Nanobody design against a Vibrio glycosidase

The target was a glycosidase from Vibrio, possibly a single domain of the enzyme. The site was a lysine-rich patch of strands and neighboring loops.

Target sequence: MALTSVNLDMMTNCALPDSAELGPLSKDIFVVGSFPNADWKHIVQRKLTYKGNNVYQVVTDEVAGKYKMQYAAEQWKPQFTAKGKKLTVGQLNELTYGGYGTDTKLEIKEPGKYVWRLEFKDNGSPYSIMISKCQ

Starting nanobody: QVKLEESGGGLVQAGGSLRLSCAASGSISSIWDMGWFRQAPGKEREFVADIIISSGSTYYADSVKGRFTIYRDNYKNTVYLQMNSLKPEDTAVYYCNADLDSSADYYWGQGTQVTVSS

Modelled complex:
Amino acid sequence: MALTSVNLDMMTNCALPDSAELGPLSKDIFVVGSFPNADWKHIVQRKLTYKGNNVYQVVTDEVAGKYKMQYAAEQWKPQFTAKGKKLTVGQLNELTYGGYGTDTKLEIKEPGKYVWRLEFKDNGSPYSIMISKCQ
Amino acid sequence: QVKLEESGGGLVQAGGSLRLSCAASGSISSIWDMGWFRQAPGKEREFVADIIISSGSTYYADSVKGRFTIYRDNYKNTVYLQMNSLKPEDTAVYYCNADLDSSADYYWGQGTQVTVSS
């Protein structure tokens, strides 16, 4: 599969400023999952913000471990997952609509700061997902 | 391959408790998480609870939060579902499942019947 992104530099840049423009999503969206002290809650520290060009990001501090996660708006509508239910740090994957049974598996091997990235198509449908360790 | 065997189901009065067990065998070192689903007659299978094997982190369906507890035996390849304050709507066949490191598909047990009488 040849998935590409027009903004590859945004994938690893942990200092991207928020955009003044509105993004394609009408609700706040969060990284939710089995992370320590997270308990699948919508935590403000995991809220993505719009960076322009149909891209949302959040930077978080992570501990090493095996996790399950999704991207979810409040009330879990909408929610998104990685195609194939697995995401590898540093690897771009296709973003799809989520639901239970579609949680994404993710292993964080090194503690540190990570940037979580979603990209959408112009019509607001899901396009790509990636997590990278900050440079 | 992983093989899952459930036990501990039965008949119980509303307000009562049961503990379900799910023993895993086979390629168990590749299991990412284990959990429980249930299916009542004429309904679709629904999520109940899940536990990440490496961390012990748990997650529950809203309908069972505060009443059910999933946990793993540190010495066995077994997960448990402690079911308290049972209600007639908890009546279902309960299935254990396992998700593997590399698999997109779940492995399923054969199920154990739980019947809660009013």
């Amino acid at each position: 599969m040849a998935l590409t992104s027009v903004n590859l530099d945004m994938m690893t840049n942990c200092a991207l400023p928020d955009s003044a423009e509105l993004g394609p999503l009408s609700k706040d969206i969060f990284v939710v999952g089995s992370f320590p002290n997270a308990d699948w809650k919508h935590i403000v520290q995991r809220k993505l913000t719009y960076k322009g060009n149909n891209v949302y990001q959040v930077v978080t501090d992570e501990v090493a471990g095996k996790y399950k996660m999704q991207y979810a708006a409040e009330q879990w509508k909408p929610q998104f997952t990685a195609k194939g239910k697995k995401l590898t740090v540093g690897q771009l994957n296709e973003l799809t609509y989520g639901g239970y049974g579609t949680d994404t598996k993710l292993e964080i091997k090194e503690p540190g700061k990570y940037v979580w990235r979603l990209e959408f198509k112009d019509n607001g449908s899901p396009y790509s997902i990636m997590i990278s360790k900050c440079q | 391959q992983v093989k899952l065997e459930e036990s501990g189901g039965g008949l119980v009065q509303a307000g009562g408790s049961l503990r379900l067990s799910c023993a895993a065998s086979g390629s168990i070192s590749s299991i990412w998480d284990m959990g429980w689903f249930r299916q009542a007659p004429g309904k679709e299978r629904e999520f109940v609870a899940d536990i990440i094997i490496s961390s012990g982190s748990t997650y529950y369906a809203d309908s069972v939060k505060g009443r059910f507890t999933i946990y793993r035996d540190n010495y066995k390849n077994t997960v448990y579902l402690q079911m308290n304050s049972l209600k007639p709507e908890d009546t279902a066949v309960y299935y254990c499942n396992a998700d593997l490191d590399s698999s997109a598909d779940y492995y399923w047990g054969q199920g154990t019947q739980v019947t809660v009488s009013s």

All structures and outcomes here were predicted by computation, and none was measured. Residues are numbered sequentially along each chain, without an antibody numbering scheme. The starting design served as the current lead until a variant outranked it.

Trial 1, D99E+D101E+A104P in CDR3, was computed to be about neutral. E99 kept the aspartate's salt bridges to target K68 and K105 and also reached K85. E101 traded a salt bridge with target K66 for one with K86, lost its backbone hydrogen bond, and came near the like-charged target E107. P104 kept alanine's backbone hydrogen bond to target K85 and added packing on G84 and K85. Gains and losses may have canceled, and the changes were not kept.

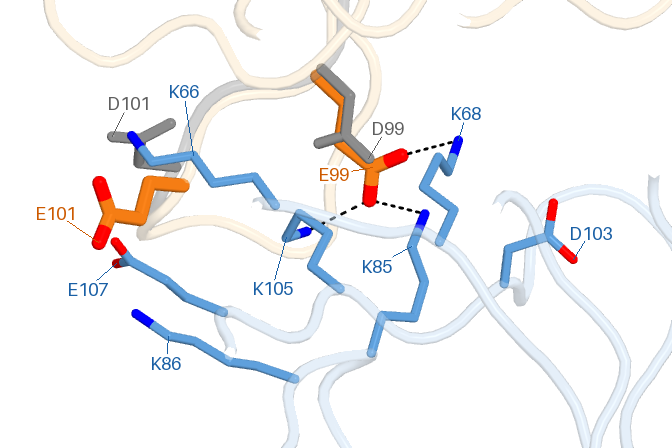
D99E+D101E near target K66, K68, K85, K86, K105 and E107, with old side chains gray, new ones orange and target residues blue. Throughout, dashed lines are the polar contacts of just the one model drawn; the text follows the consensus of the predictions, so the two can differ.

In trial 2, W32Y+D101E was computed to be strongly unfavorable. W32 in CDR1 had lain against target K66, Y67, K105, L106 and E107 and hydrogen-bonded to the Y67 backbone. The variant could not be placed reliably on the target. Since D101E had been tolerated in trial 1, the smaller ring was a suspect, though it was not tested alone.

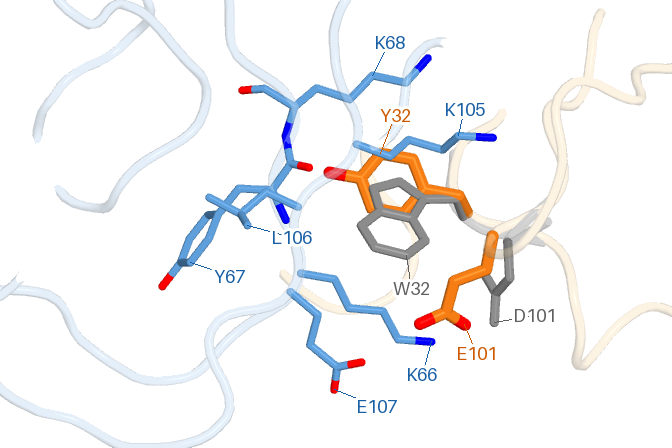
W32Y+D101E overlaid on the lead's pose, near target K66, Y67, K68 and K105 to E107.

Trial 3 made D33E+Y106F, and the computed effect was highly unfavorable. D33 in CDR1 had formed a salt bridge with target K68, and Y106 in CDR3 had rested on target G101 and hydrogen-bonded to its backbone. No dependable complex emerged. A longer acid may have fit poorly, or the tyrosine hydroxyl may have been missed.

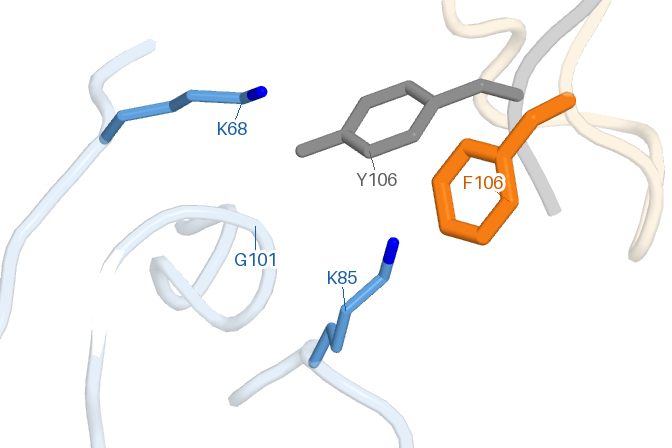
Y106F overlaid on the lead's pose, near target K68, K85 and G101.

D33R+D99T+D101G, trial 4, was computed to be very unfavorable. The three aspartates had paired with target K66, K68 and K105, and without them the binding mode was uncertain. Removing these acids while putting arginine beside K68 plausibly turned attraction into repulsion.

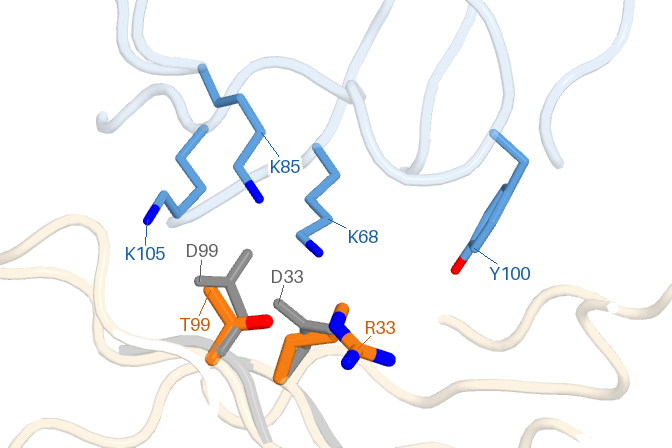
D33R+D99T overlaid on the lead's pose, near target K68, K85, Y100 and K105.

Trial 5 tried W32E+D99W, computed to be severely unfavorable. No trustworthy placement was found. Glutamate probably could not replace the broad packing surface of W32, while tryptophan could not form D99's salt bridges with target K68 and K105.

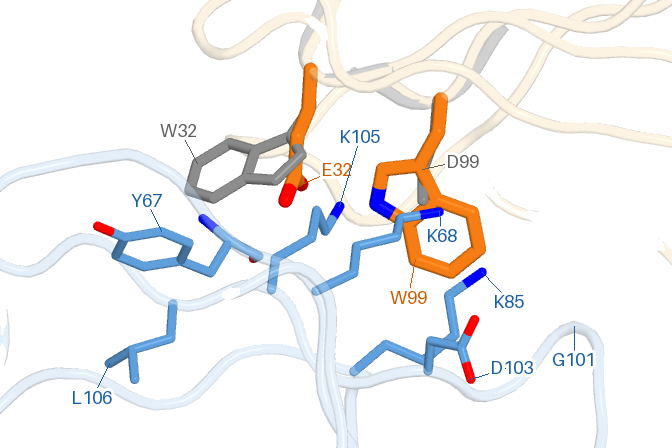
W32E+D99W overlaid on the lead's pose, near target Y67, K68, K85, K105 and L106.

For trial 6, D101N+Y106H in CDR3 was computed to be highly unfavorable. Asparagine removed the charge that had paired with target K66, and histidine offered a shorter ring where tyrosine had met target G101. The complex was too uncertain to show which loss mattered.

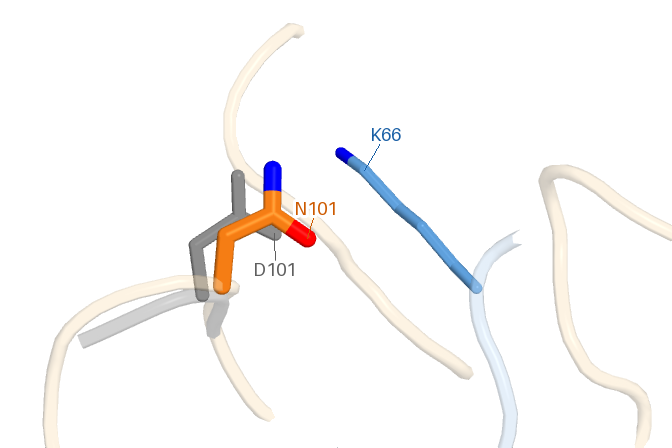
D101N overlaid on the lead's pose, near target K66.

Trial 7, D33A+D50L, was computed to be strongly unfavorable. D33 had been paired with target K68, and D50 in CDR2 had only grazed that lysine. The variant found no convincing position, perhaps because nonpolar side chains left the lysine's charge poorly compensated.

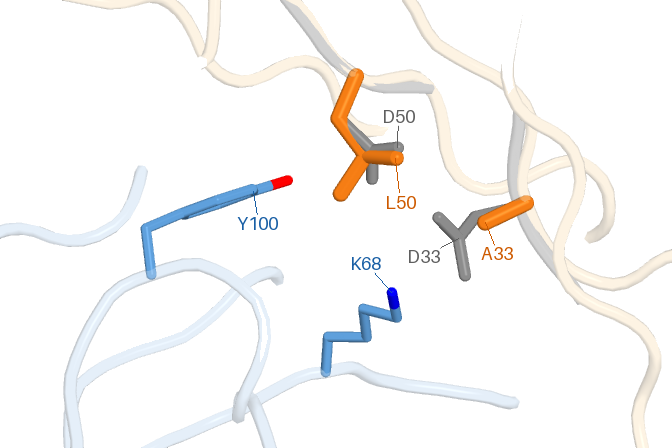
D33A+D50L overlaid on the lead's pose, near target K68 and Y100.

With D101E+S102K in trial 8, the computed result was very unfavorable. S102 in CDR3 had just brushed target K105, and the variant's placement was unreliable. A new lysine there may have been repelled, while lengthening D101 may again have cost the salt bridge to target K66.

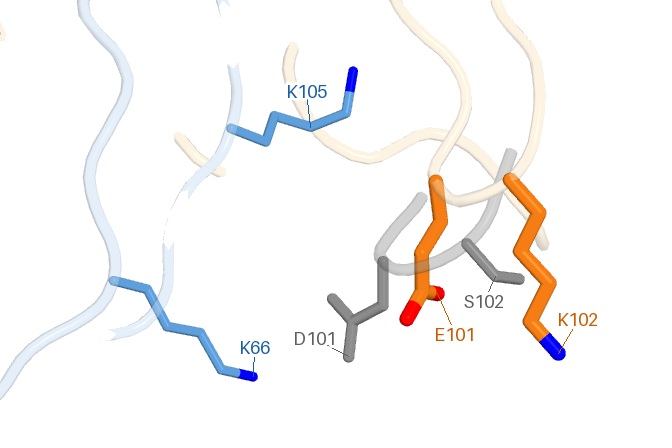
D101E+S102K near target K66 and K105.

Trial 9 paired S54K with D101E and was computed to be severely unfavorable. S54 in CDR2 had made slight contact with target K66, the partner of D101. No credible complex formed in the prediction, and a positive charge beside a target lysine was again a possible cause.

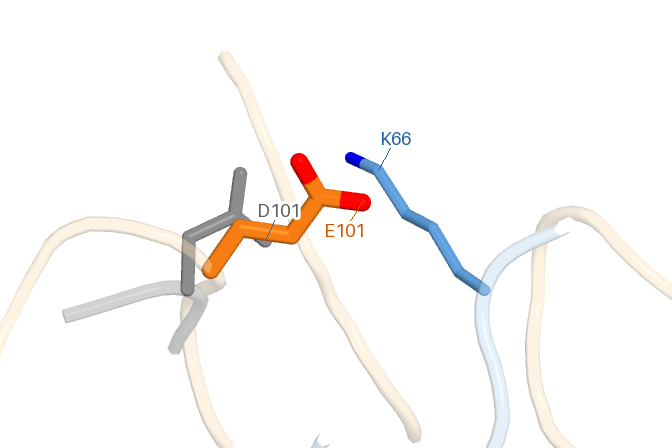
D101E overlaid on the lead's pose, near target K66.

In trial 10, I52L+D101E+S103E was computed to be favorable. I52 in CDR2 had packed only on target K68, whereas leucine, branching farther from the backbone, also reached S34 and Y67. E101 lost the aspartate's bonds to target K66 and K86 and sat near E107. In CDR3, E103 kept serine's backbone hydrogen bond to target K105, but binder L100 lost its own. Wider packing or added negative charge may have outweighed these losses, though neither was isolated. This variant became the current lead.

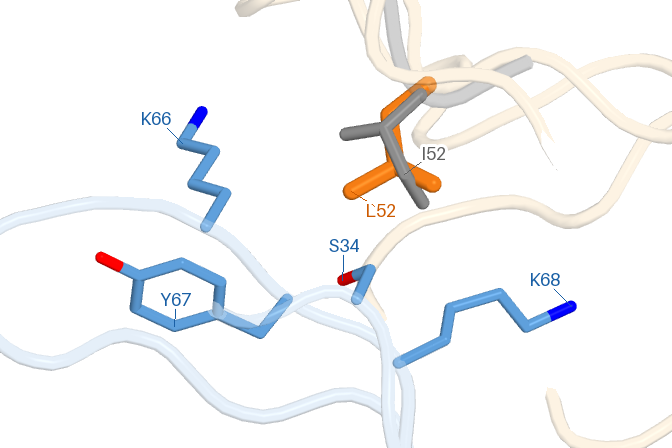
I52L near target S34, K66, Y67 and K68.

Trial 11, L52Q+Y59L+D99W, was computed to be highly unfavorable against that lead. It put a polar amide in place of the leucine on target S34, Y67 and K68, removed the CDR2 tyrosine that packed on target W40, and gave up D99's salt bridges. With no reliable structure, the effects could not be separated.

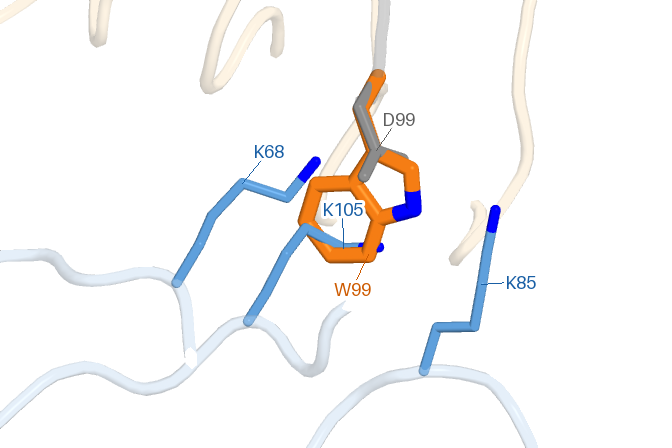
D99W overlaid on the lead's pose, near target K68, K85 and K105.

Y59F+S102R, in trial 12, was computed to be strongly unfavorable, and the binding mode was left unresolved. Phenylalanine retained the ring that had packed on target W40, losing only the hydroxyl. S102 now lay at the edge of target K86, so arginine may have been repelled, as suspected for lysine in trial 8.

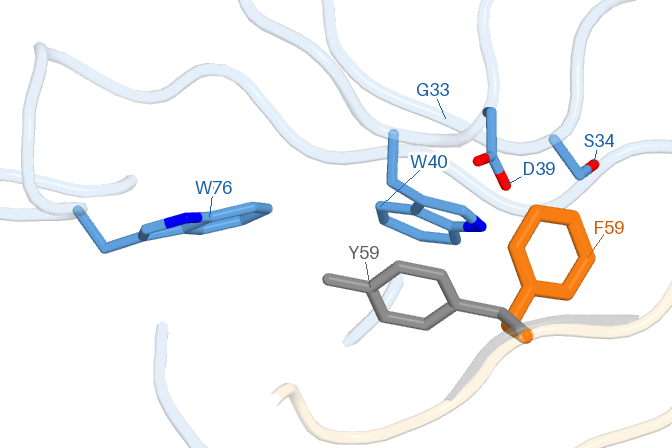
Y59F overlaid on the lead's pose, near target S34, D39, W40 and W76.

Trial 13 introduced W32R+D50R+L100I, computed to be very unfavorable. W32 had covered the target's lysine-bearing strands, while D50 and L100 had lightly contacted target K68 and K105, respectively. The variant could not be positioned with confidence. Losing the tryptophan and adding arginines among lysines were both plausible causes.

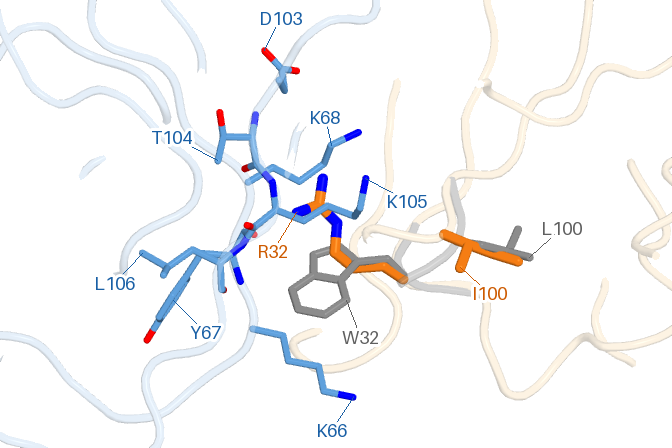
W32R+L100I overlaid on the lead's pose, near target K66 to K68 and D103 to L106.

For trial 14, Y59R+A104P was computed to be favorable. R59 packed on target W40 as tyrosine had and added a salt bridge to target D103, despite lying near K68. Binder D50 gained a salt bridge to K68, although it also approached the like-charged D103. P104 retained alanine's packing on target G84 and backbone hydrogen bond to K85. The new charge pairs offered a likely explanation, but a contribution from proline stiffening CDR3 could not be excluded. Both changes joined the current lead.

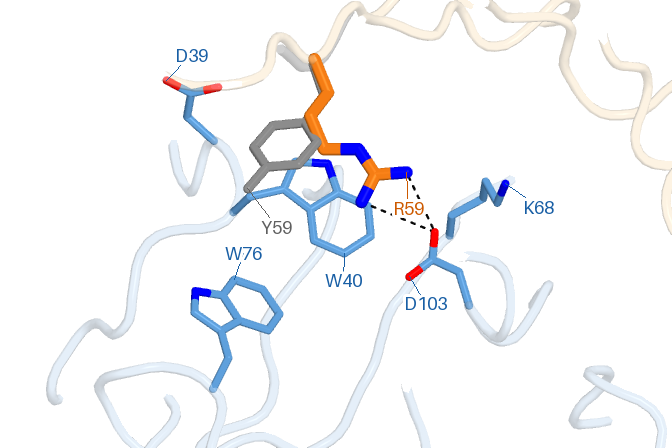
Y59R near target D39, W40, K68, W76 and D103.

Trial 15, R59N+Y106L, was computed to be unfavorable. N59 still packed on target W40 but lost the salt bridge to D103. Y106 had by then been hydrogen-bonding to target K68 and packing on G101, whereas leucine only skimmed K85 and G101. Either loss could have explained the decline, and the changes were dropped.

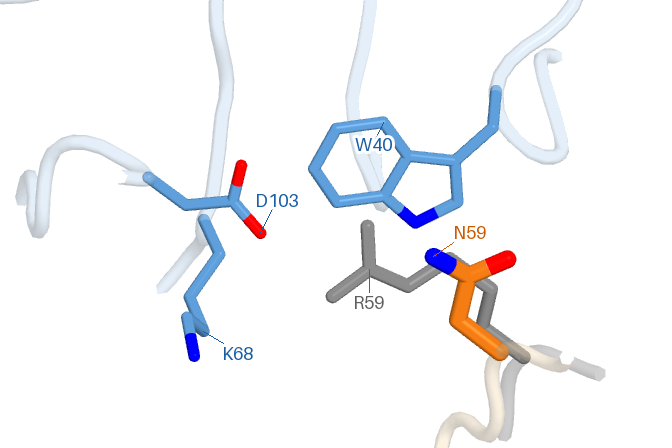
R59N near target W40, K68 and D103.

The best design came from trial 14 and carried I52L+Y59R+D101E+S103E+A104P. It was computed to be far more favorable than the start, with a confidently predicted interface.

Final nanobody: QVKLEESGGGLVQAGGSLRLSCAASGSISSIWDMGWFRQAPGKEREFVADILISSGSTRYADSVKGRFTIYRDNYKNTVYLQMNSLKPEDTAVYYCNADLESEPDYYWGQGTQVTVSS

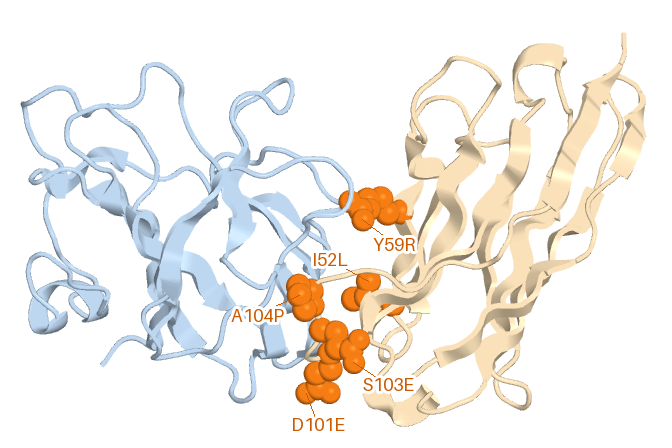
The final complex, with the target pale blue, the binder pale orange and side chains that differ from the start as orange spheres.

Because changes always came in groups, the preferences at single positions remained inferences. The predictions favored a binder with tryptophan at 32 across the target's strands and aspartates at 33, 50 and 99 around target K68, with D99 also reaching K105; glutamate at 99 was tolerated in one combination. They favored leucine at 52 against target S34, Y67 and K68, and arginine at 59, where it could lie on target W40 and pair with D103. Framework F47 on target Y100, P104 on G84, and Y106 with its ring on G101 and its hydrogen bond to K68 supported this core. The predictions argued against replacing W32 or Y106, removing the acids around target K68, and adding positive charge at binder positions 32, 33, 50, 54 or 102, where target lysines lay close by.